# Nanobody edits against an Anaerolineales ester cyclase

Target, an ester cyclase from an Anaerolineales bacterium: MDNDTIKARARSFIAALNAGDKETIEEMLAPDYVQHSEGVPESRDAFMVYVFSLIRAFPDGKFIIDDMIAEGDKVMLRWTYSGTNTGSWMGAPPTGRKVSFSGMDLWRYNEAGRLAEIWFVTDRLVLMQQLGAMRQWGPKMPQAKAA

Starting nanobody (VHH): QVQLQESGGGLVQAGGSLRLSCAASERNSKIRAMGWFRQGPGKEREFAAAITRSGALTYYADSVKGRFTISRDNDKNTVYLQMNSLKPDDTAVYYCAAAEKPGAGSWENENDYDYWGQGTQVTVSS

Here is the predicted structure of the unmutated complex.
């Protein structure tokens, strides 16, 4: 799969996530999909549970691709997610707070052009601080905040 | 049992366009992909294009890339093959196919498909 095709598929997958299009998401994932992030369950089912919990918690939420680099069977994405916590999040009531947090993903596509393996880091500390679920760690600094 | 009916074949001059249609006889939630294959005079049947159930993934043979576009309607009963910039070498019987069995591949292999249409003739004159 060439770089333009792999990038186009990555954009389509992000669009399917933003639309909550479960059928398209499931089609674009390989049957043997696995994910890698510290403390995150590796399974395809865990990915689906997390994505739809995010959509429930942030019905106006959107991933925006900030940067994308492709080489071979892999694409690297830098992204920002923004939304308003108007739905329940993992059993917690909605906070009404706006969030904007970022992450990076490395995606591997298989020979059928389906997303088979990802490695990712999400700025979960920033997310939890924005929701009021964690105290700020470290010295207080006069820094610009995400929107 | 799924029955597939192709339409839209005919005679066209080189550089022209045709749109093929393939209608499935009834909705089948188990159909995972639909595709088009073609067999030219004295040639083996070869892959042309495929589309997944949602329409999110499309696949093309190198010989038709950029000229042919596969699509489907939202009810998923009908797939289309838009054929532009037609060449005499595109002359073939075009077959619609549908797959129920799971596929890990790119849907380019005839053996992935469970149901086949009767075929429609496309003839491109020079």

The site comprised the target's helical residues R9, E23, T24, E27 and M28, its loop residue A112 and its strand residue R114. Numbering runs sequentially along each chain, with no antibody scheme.

The starting nanobody bound in the model mainly through CDR2. Its T52 and S54 hydrogen-bonded to target E27, while R53 formed a salt bridge with target E23 and a backbone hydrogen bond to E27. Binder S54 also lay against target T24, A56 against M28, and L57 against R9 and M28. Binder T58 made a backbone hydrogen bond to target R9, and Y59 rested on target A112 and hydrogen-bonded to its backbone. From CDR3, G103 made a backbone hydrogen bond to target R114.

None of these nanobodies was made or assayed, so every structure and outcome is a computed prediction. Each trial edited the working design, meaning the best so far, and was compared with it.

## 1. S54→W and G105→R

With S54→W in CDR2 and G105→R in CDR3, predicted binding was far weaker. The variant could not be placed reliably on the target. S54 had sat against target T24 while bonding to E27, and G105 had grazed target A112. Tryptophan lacks serine's hydroxyl and both replacements are much larger, so lost bonding or crowding could be responsible. Neither edit was kept.

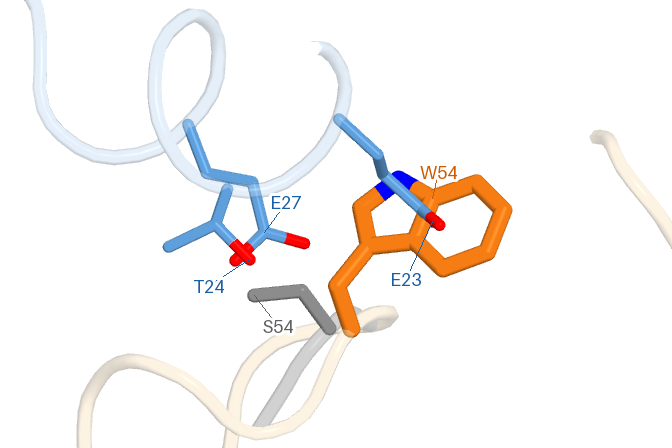
S54→W overlaid on the earlier design's pose near target E23, T24 and E27, with the old side chain gray, the new one orange and target residues blue. The close-ups each come from a single predicted structure, whose polar contacts are dashed; the text follows the consensus of the predictions, so the two can differ.

## 2. T52→N, R53→K and A56→V

The CDR2 edits T52→N, R53→K and A56→V were strongly disfavored by the calculation. No dependable pose emerged, and all were dropped. The original residues had engaged target E27, E23 and M28. Lysine keeps arginine's charge but not its reach, asparagine repositions the hydrogen-bonding group, and valine adds bulk, so any of them might have spoiled the fit.

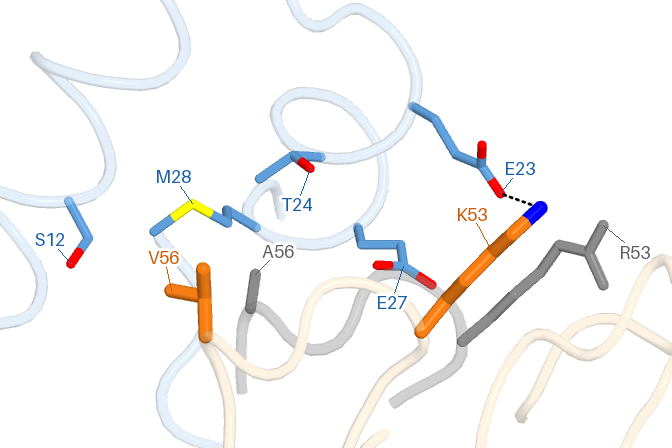
R53→K and A56→V beside target S12, E23, T24, E27 and M28.

## 3. R53→H

R53→H alone gave a poorer predicted binder. Its position on the target was uncertain, and the arginine stayed. Histidine is shorter and mostly uncharged at neutral pH, so it probably could not replace the salt bridge to target E23.

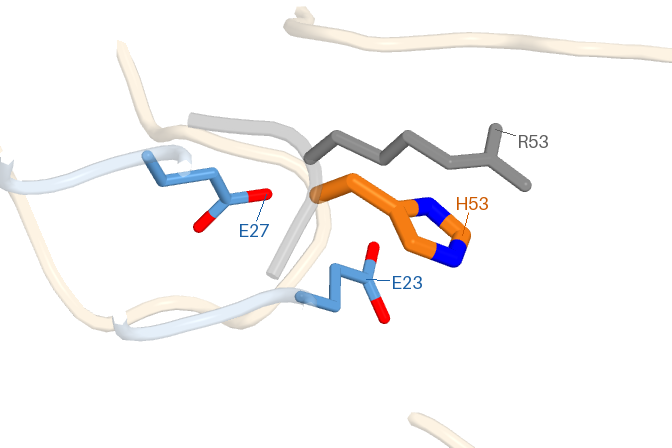
R53→H beside target E23 and E27.

## 4. P102→D

The calculation favored P102→D in CDR3, and the edit entered the working design. Proline had made no lasting contact, whereas aspartate formed a salt bridge with target R114. Binder T52 also came to rest against target E27, while the backbone hydrogen bonds from T58 to target R9 and from G103 to target R114 disappeared. The new charge pair apparently outweighed those losses.

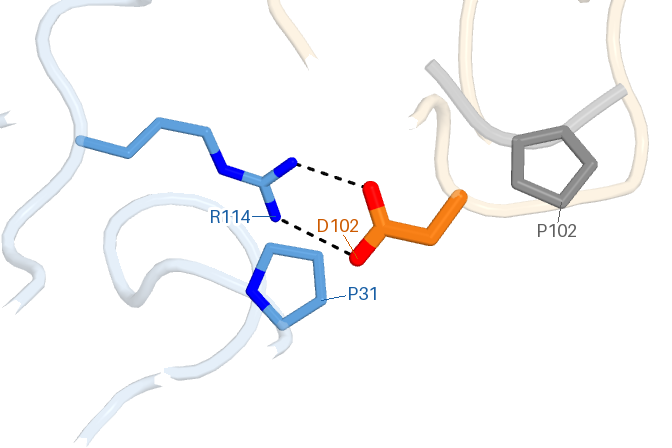
P102→D beside target P31 and R114.

## 5. N28→T and D102→P

N28→T in CDR1 together with D102→P made a much poorer predicted binder. No convincing complex was found, and both were discarded. Restoring proline removed the acid that paired with target R114. However, the starting design had docked with that proline, so N28→T may also have mattered, even though binder N28 had no regular contact with the target.

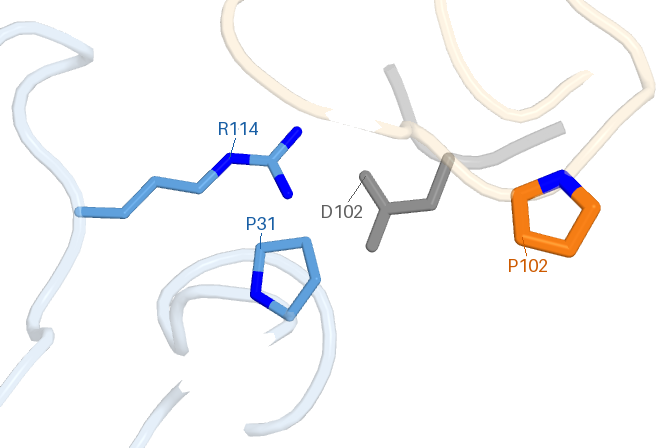
D102→P beside target P31 and R114.

## 6. A56→R, L57→P and G105→V

Predicted binding became far weaker with A56→R, L57→P and G105→V. The binding mode was unresolved, and the working design stood. A56 had lain against target M28, L57 against target R9, M28 and R114, and G105 at the edge of target A112 and R114. Arginine brings bulk and charge to a nonpolar contact, proline shortens the side chain and constrains the backbone, and valine needs more room than glycine. Their effects could not be separated.

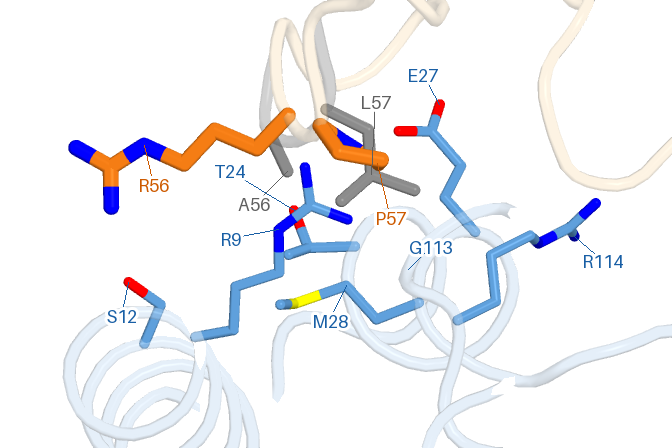
L57→P and A56→R overlaid on the earlier pose near target R9, S12, T24, E27, M28, G113 and R114.

## 7. G55→F and W107→L

G55→F in CDR2 and W107→L in CDR3 were heavily disfavored by the calculation. The model settled on no reliable arrangement, and neither edit was retained. G55 had only brushed target E27, and a phenyl ring there may have crowded the helix or distorted the binder's loop. W107 had leaned on target R114, and leucine lacks the aromatic face that suits an arginine neighbor.

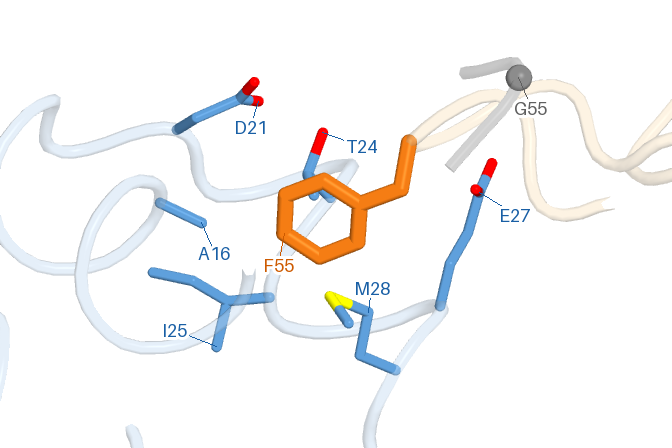
G55→F overlaid on the earlier pose near target A16, D21, T24, I25, E27 and M28.

## 8. G105→E and S106→R

The CDR3 pair G105→E and S106→R yielded a poorer predicted binder and was set aside. The light contacts of position 105 shifted from target A112 and R114 to E111 and A112, while R106 rested on A112 as serine had. Neither new charge found a salt-bridge partner on the target, and glutamate near target E111 may have been repelled.

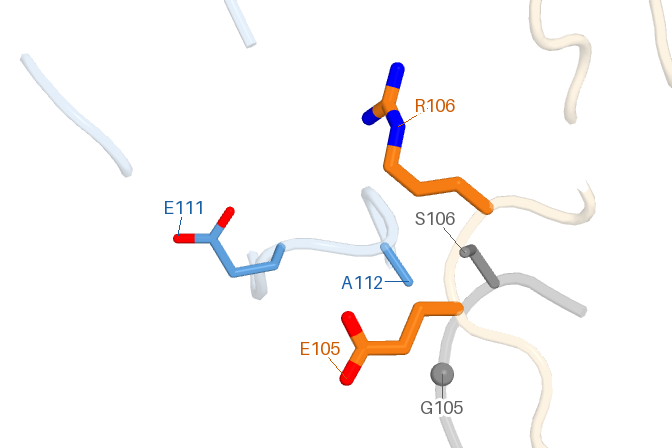
G105→E and S106→R beside target E111 and A112.

## 9. R53→E, S54→G and Y59→I

With R53→E, S54→G and Y59→I, predicted binding was much weaker. No trustworthy pose remained, and the edits were dropped. Glutamate put a negative charge where arginine had paired with the acidic target E23. Glycine removed the hydroxyl beside target E27, and isoleucine removed the one available to the backbone of target A112. Each was a plausible cause.

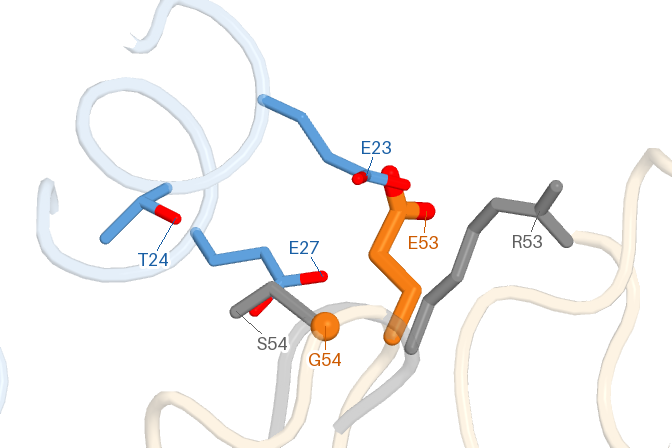
S54→G and R53→E overlaid on the earlier pose near target E23, T24 and E27.

## 10. D102→T

D102→T was disfavored by the calculation, so aspartate stayed. Threonine lost the salt bridge to target R114 and made no persistent contact of its own. Binder S54 also stopped packing against target E23, as did Y59 against target A112. Together with trial 4, this suggested that position 102 benefited from a negative charge, beyond simply losing proline.

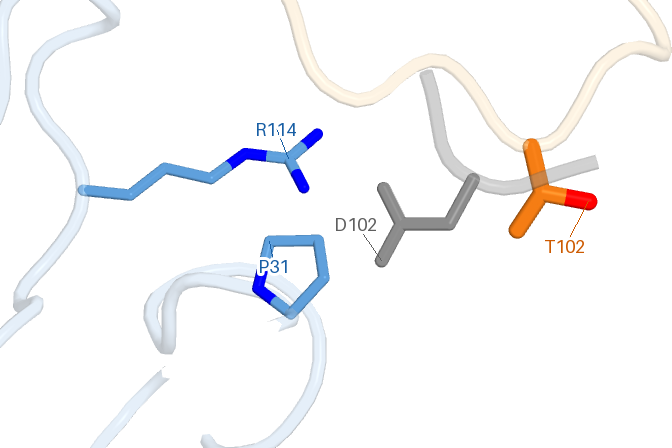
D102→T beside target P31 and R114.

## 11. S106→A

S106→A left predicted binding essentially unchanged and was not adopted. Alanine lay against target A112 just as serine had, suggesting that the hydroxyl added little to this small nonpolar contact.

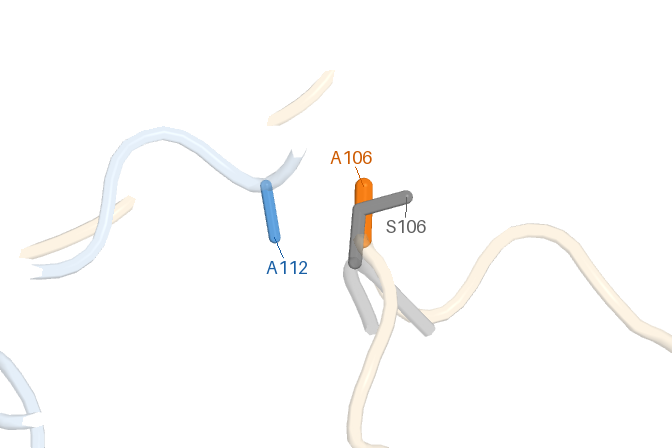
S106→A beside target A112.

## 12. A104→G

A104→G in CDR3 produced a better predicted binder and was carried forward. Alanine had no consistent contact, while glycine lightly touched target P31, N110, A112 and R114. Losing the methyl group may have let the loop bend closer, though such faint contacts explained the gain only partly.

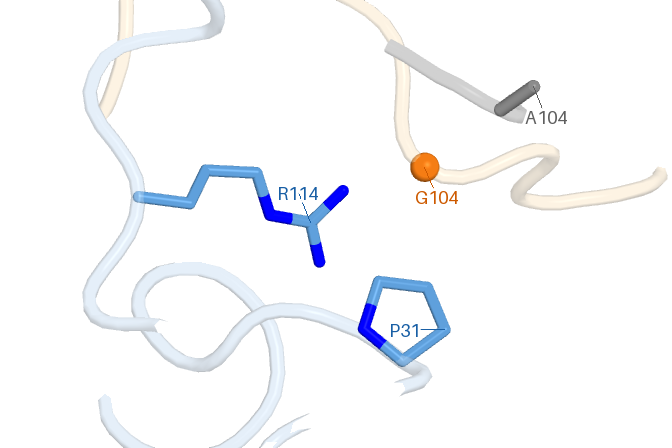
A104→G beside target P31 and R114.

## 13. S54→R and Y59→L

The calculation strongly disfavored S54→R with Y59→L, and neither was kept. R54 gained a salt bridge to target D21, a hydrogen bond to T24 and broader packing. It retained the backbone hydrogen bond to target E27 but lost serine's side-chain bond to that residue. L59 lay against target A112 without tyrosine's hydrogen bond to its backbone. The lost bonds may have mattered more than the added contacts, although neither edit was tried alone.

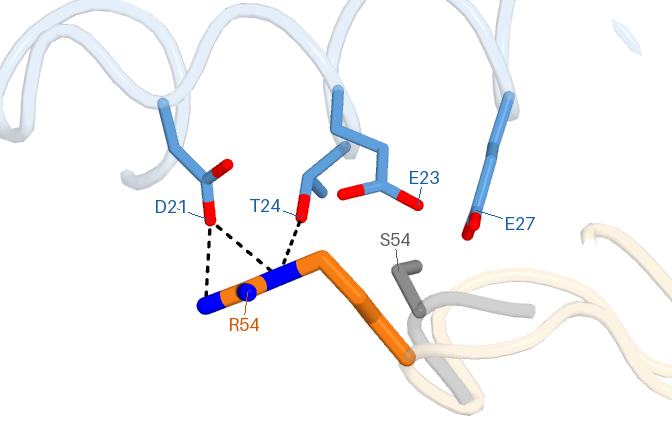
S54→R beside target D21, E23, T24 and E27.

## 14. K30→S and S54→T

Predicted binding was stronger with K30→S in CDR1 and S54→T, and both joined the working design. Threonine preserved serine's hydrogen bonds to target E27 and its packing on E23 and T24, and now packed against E27 too. Binder R53 ceased to pack against target E23. Position 30 made no sustained contact before or after. Keeping a hydroxyl while adding a methyl group was a plausible benefit, but an indirect contribution from K30→S could not be excluded.

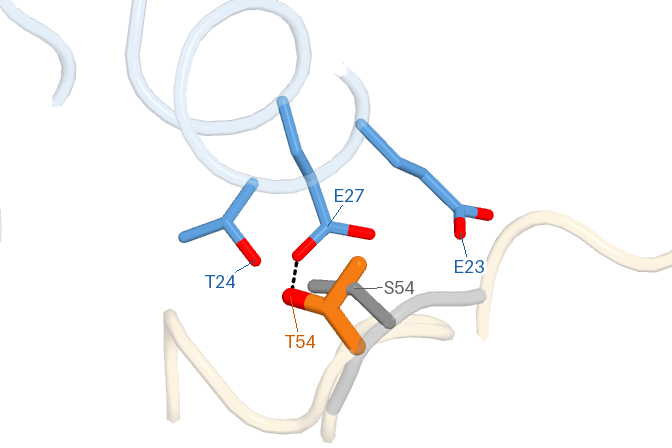
S54→T beside target E23, T24 and E27.

## 15. R32→V, D102→G and W107→Q

R32→V, D102→G and W107→Q gave a poorer predicted binder, leaving the working design as it was. Position 32, in CDR1, skimmed target E27 with either side chain. Q107 grazed target R114, whereas W107 had no stable contact at this stage. G102 lost the salt bridge to R114, and new backbone hydrogen bonds to that arginine from binder G104 and G105 apparently did not compensate. This agreed with the other replacements of D102.

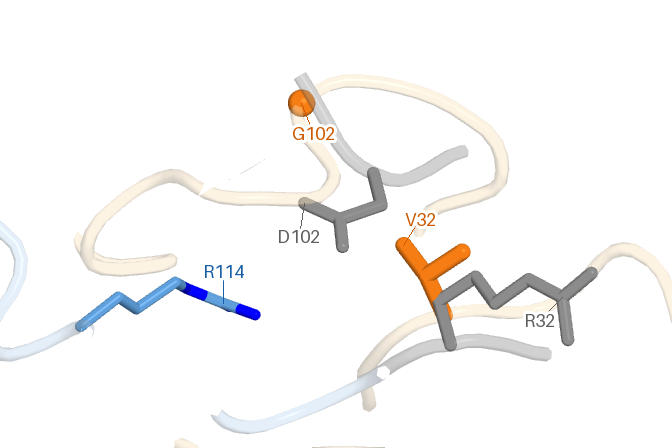
R32→V and D102→G, shown with target R114.

## 16. M34→V, T52→S and E100→L

M34→V, T52→S and E100→L were favored by the calculation, and all were retained. S52 kept threonine's hydrogen bond and packing with target E27. Positions 34 in CDR1 and 100 in CDR3 had no steady contact in either form. Elsewhere, binder L57 gained packing against target E27, G105 gained a backbone hydrogen bond to target R114, and W107 settled against R114. The loops may have adjusted indirectly, but no single edit could be credited.

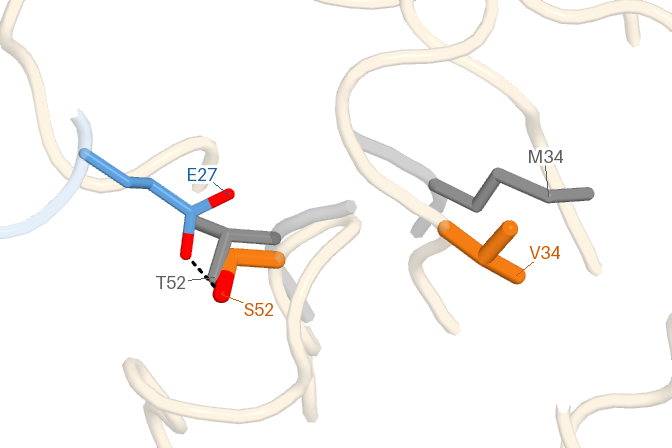
T52→S and M34→V, shown with target E27.

## The best design

Final nanobody: QVQLQESGGGLVQAGGSLRLSCAASERNSSIRAVGWFRQGPGKEREFAAAISRTGALTYYADSVKGRFTISRDNDKNTVYLQMNSLKPDDTAVYYCAAALKDGGGSWENENDYDYWGQGTQVTVSS

The design from trial 16 was the best overall, carrying K30→S, M34→V, T52→S, S54→T, E100→L, P102→D and A104→G. It was a far better predicted binder than the start, with a confidently modelled interface.

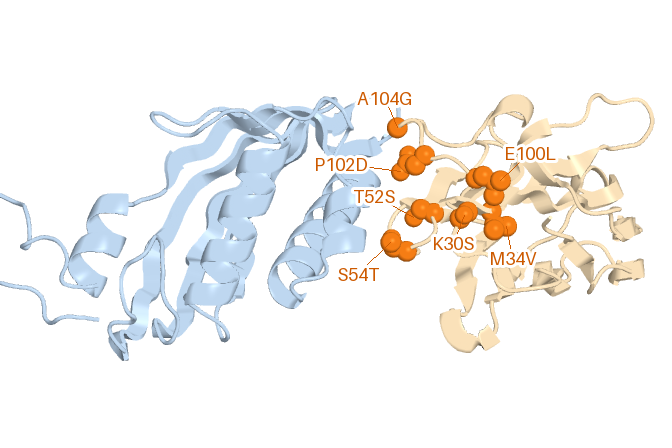
The final complex, with the target pale blue, the binder pale orange and side chains that differ from the start as orange spheres.

## What this target wants from a binder

The predictions favored opposite charges facing the target's charged residues: binder R53 for target E23, and binder D102 for target R114. Single edits supported both. Around target E27, the favored designs had small hydroxyl side chains, finally S52 and T54.

Binder A56 and L57 supplied nonpolar packing against target M28, with L57 also reaching R9, E27 and R114. T58 made a backbone hydrogen bond to target R9, and Y59 offered a ring for packing and a hydroxyl for the backbone of A112. In CDR3, the predictions favored glycine at 104 and accepted serine or alanine at 106, while G105 and W107 completed the contact with target R114.

The clearest changes to avoid were histidine at binder position 53 and loss of the acid at 102. Bulky residues at 54 to 56, proline at 57, aliphatic replacements for Y59 and any side chain at 105 appeared only in disfavored combinations, so the predictions argued against them less directly.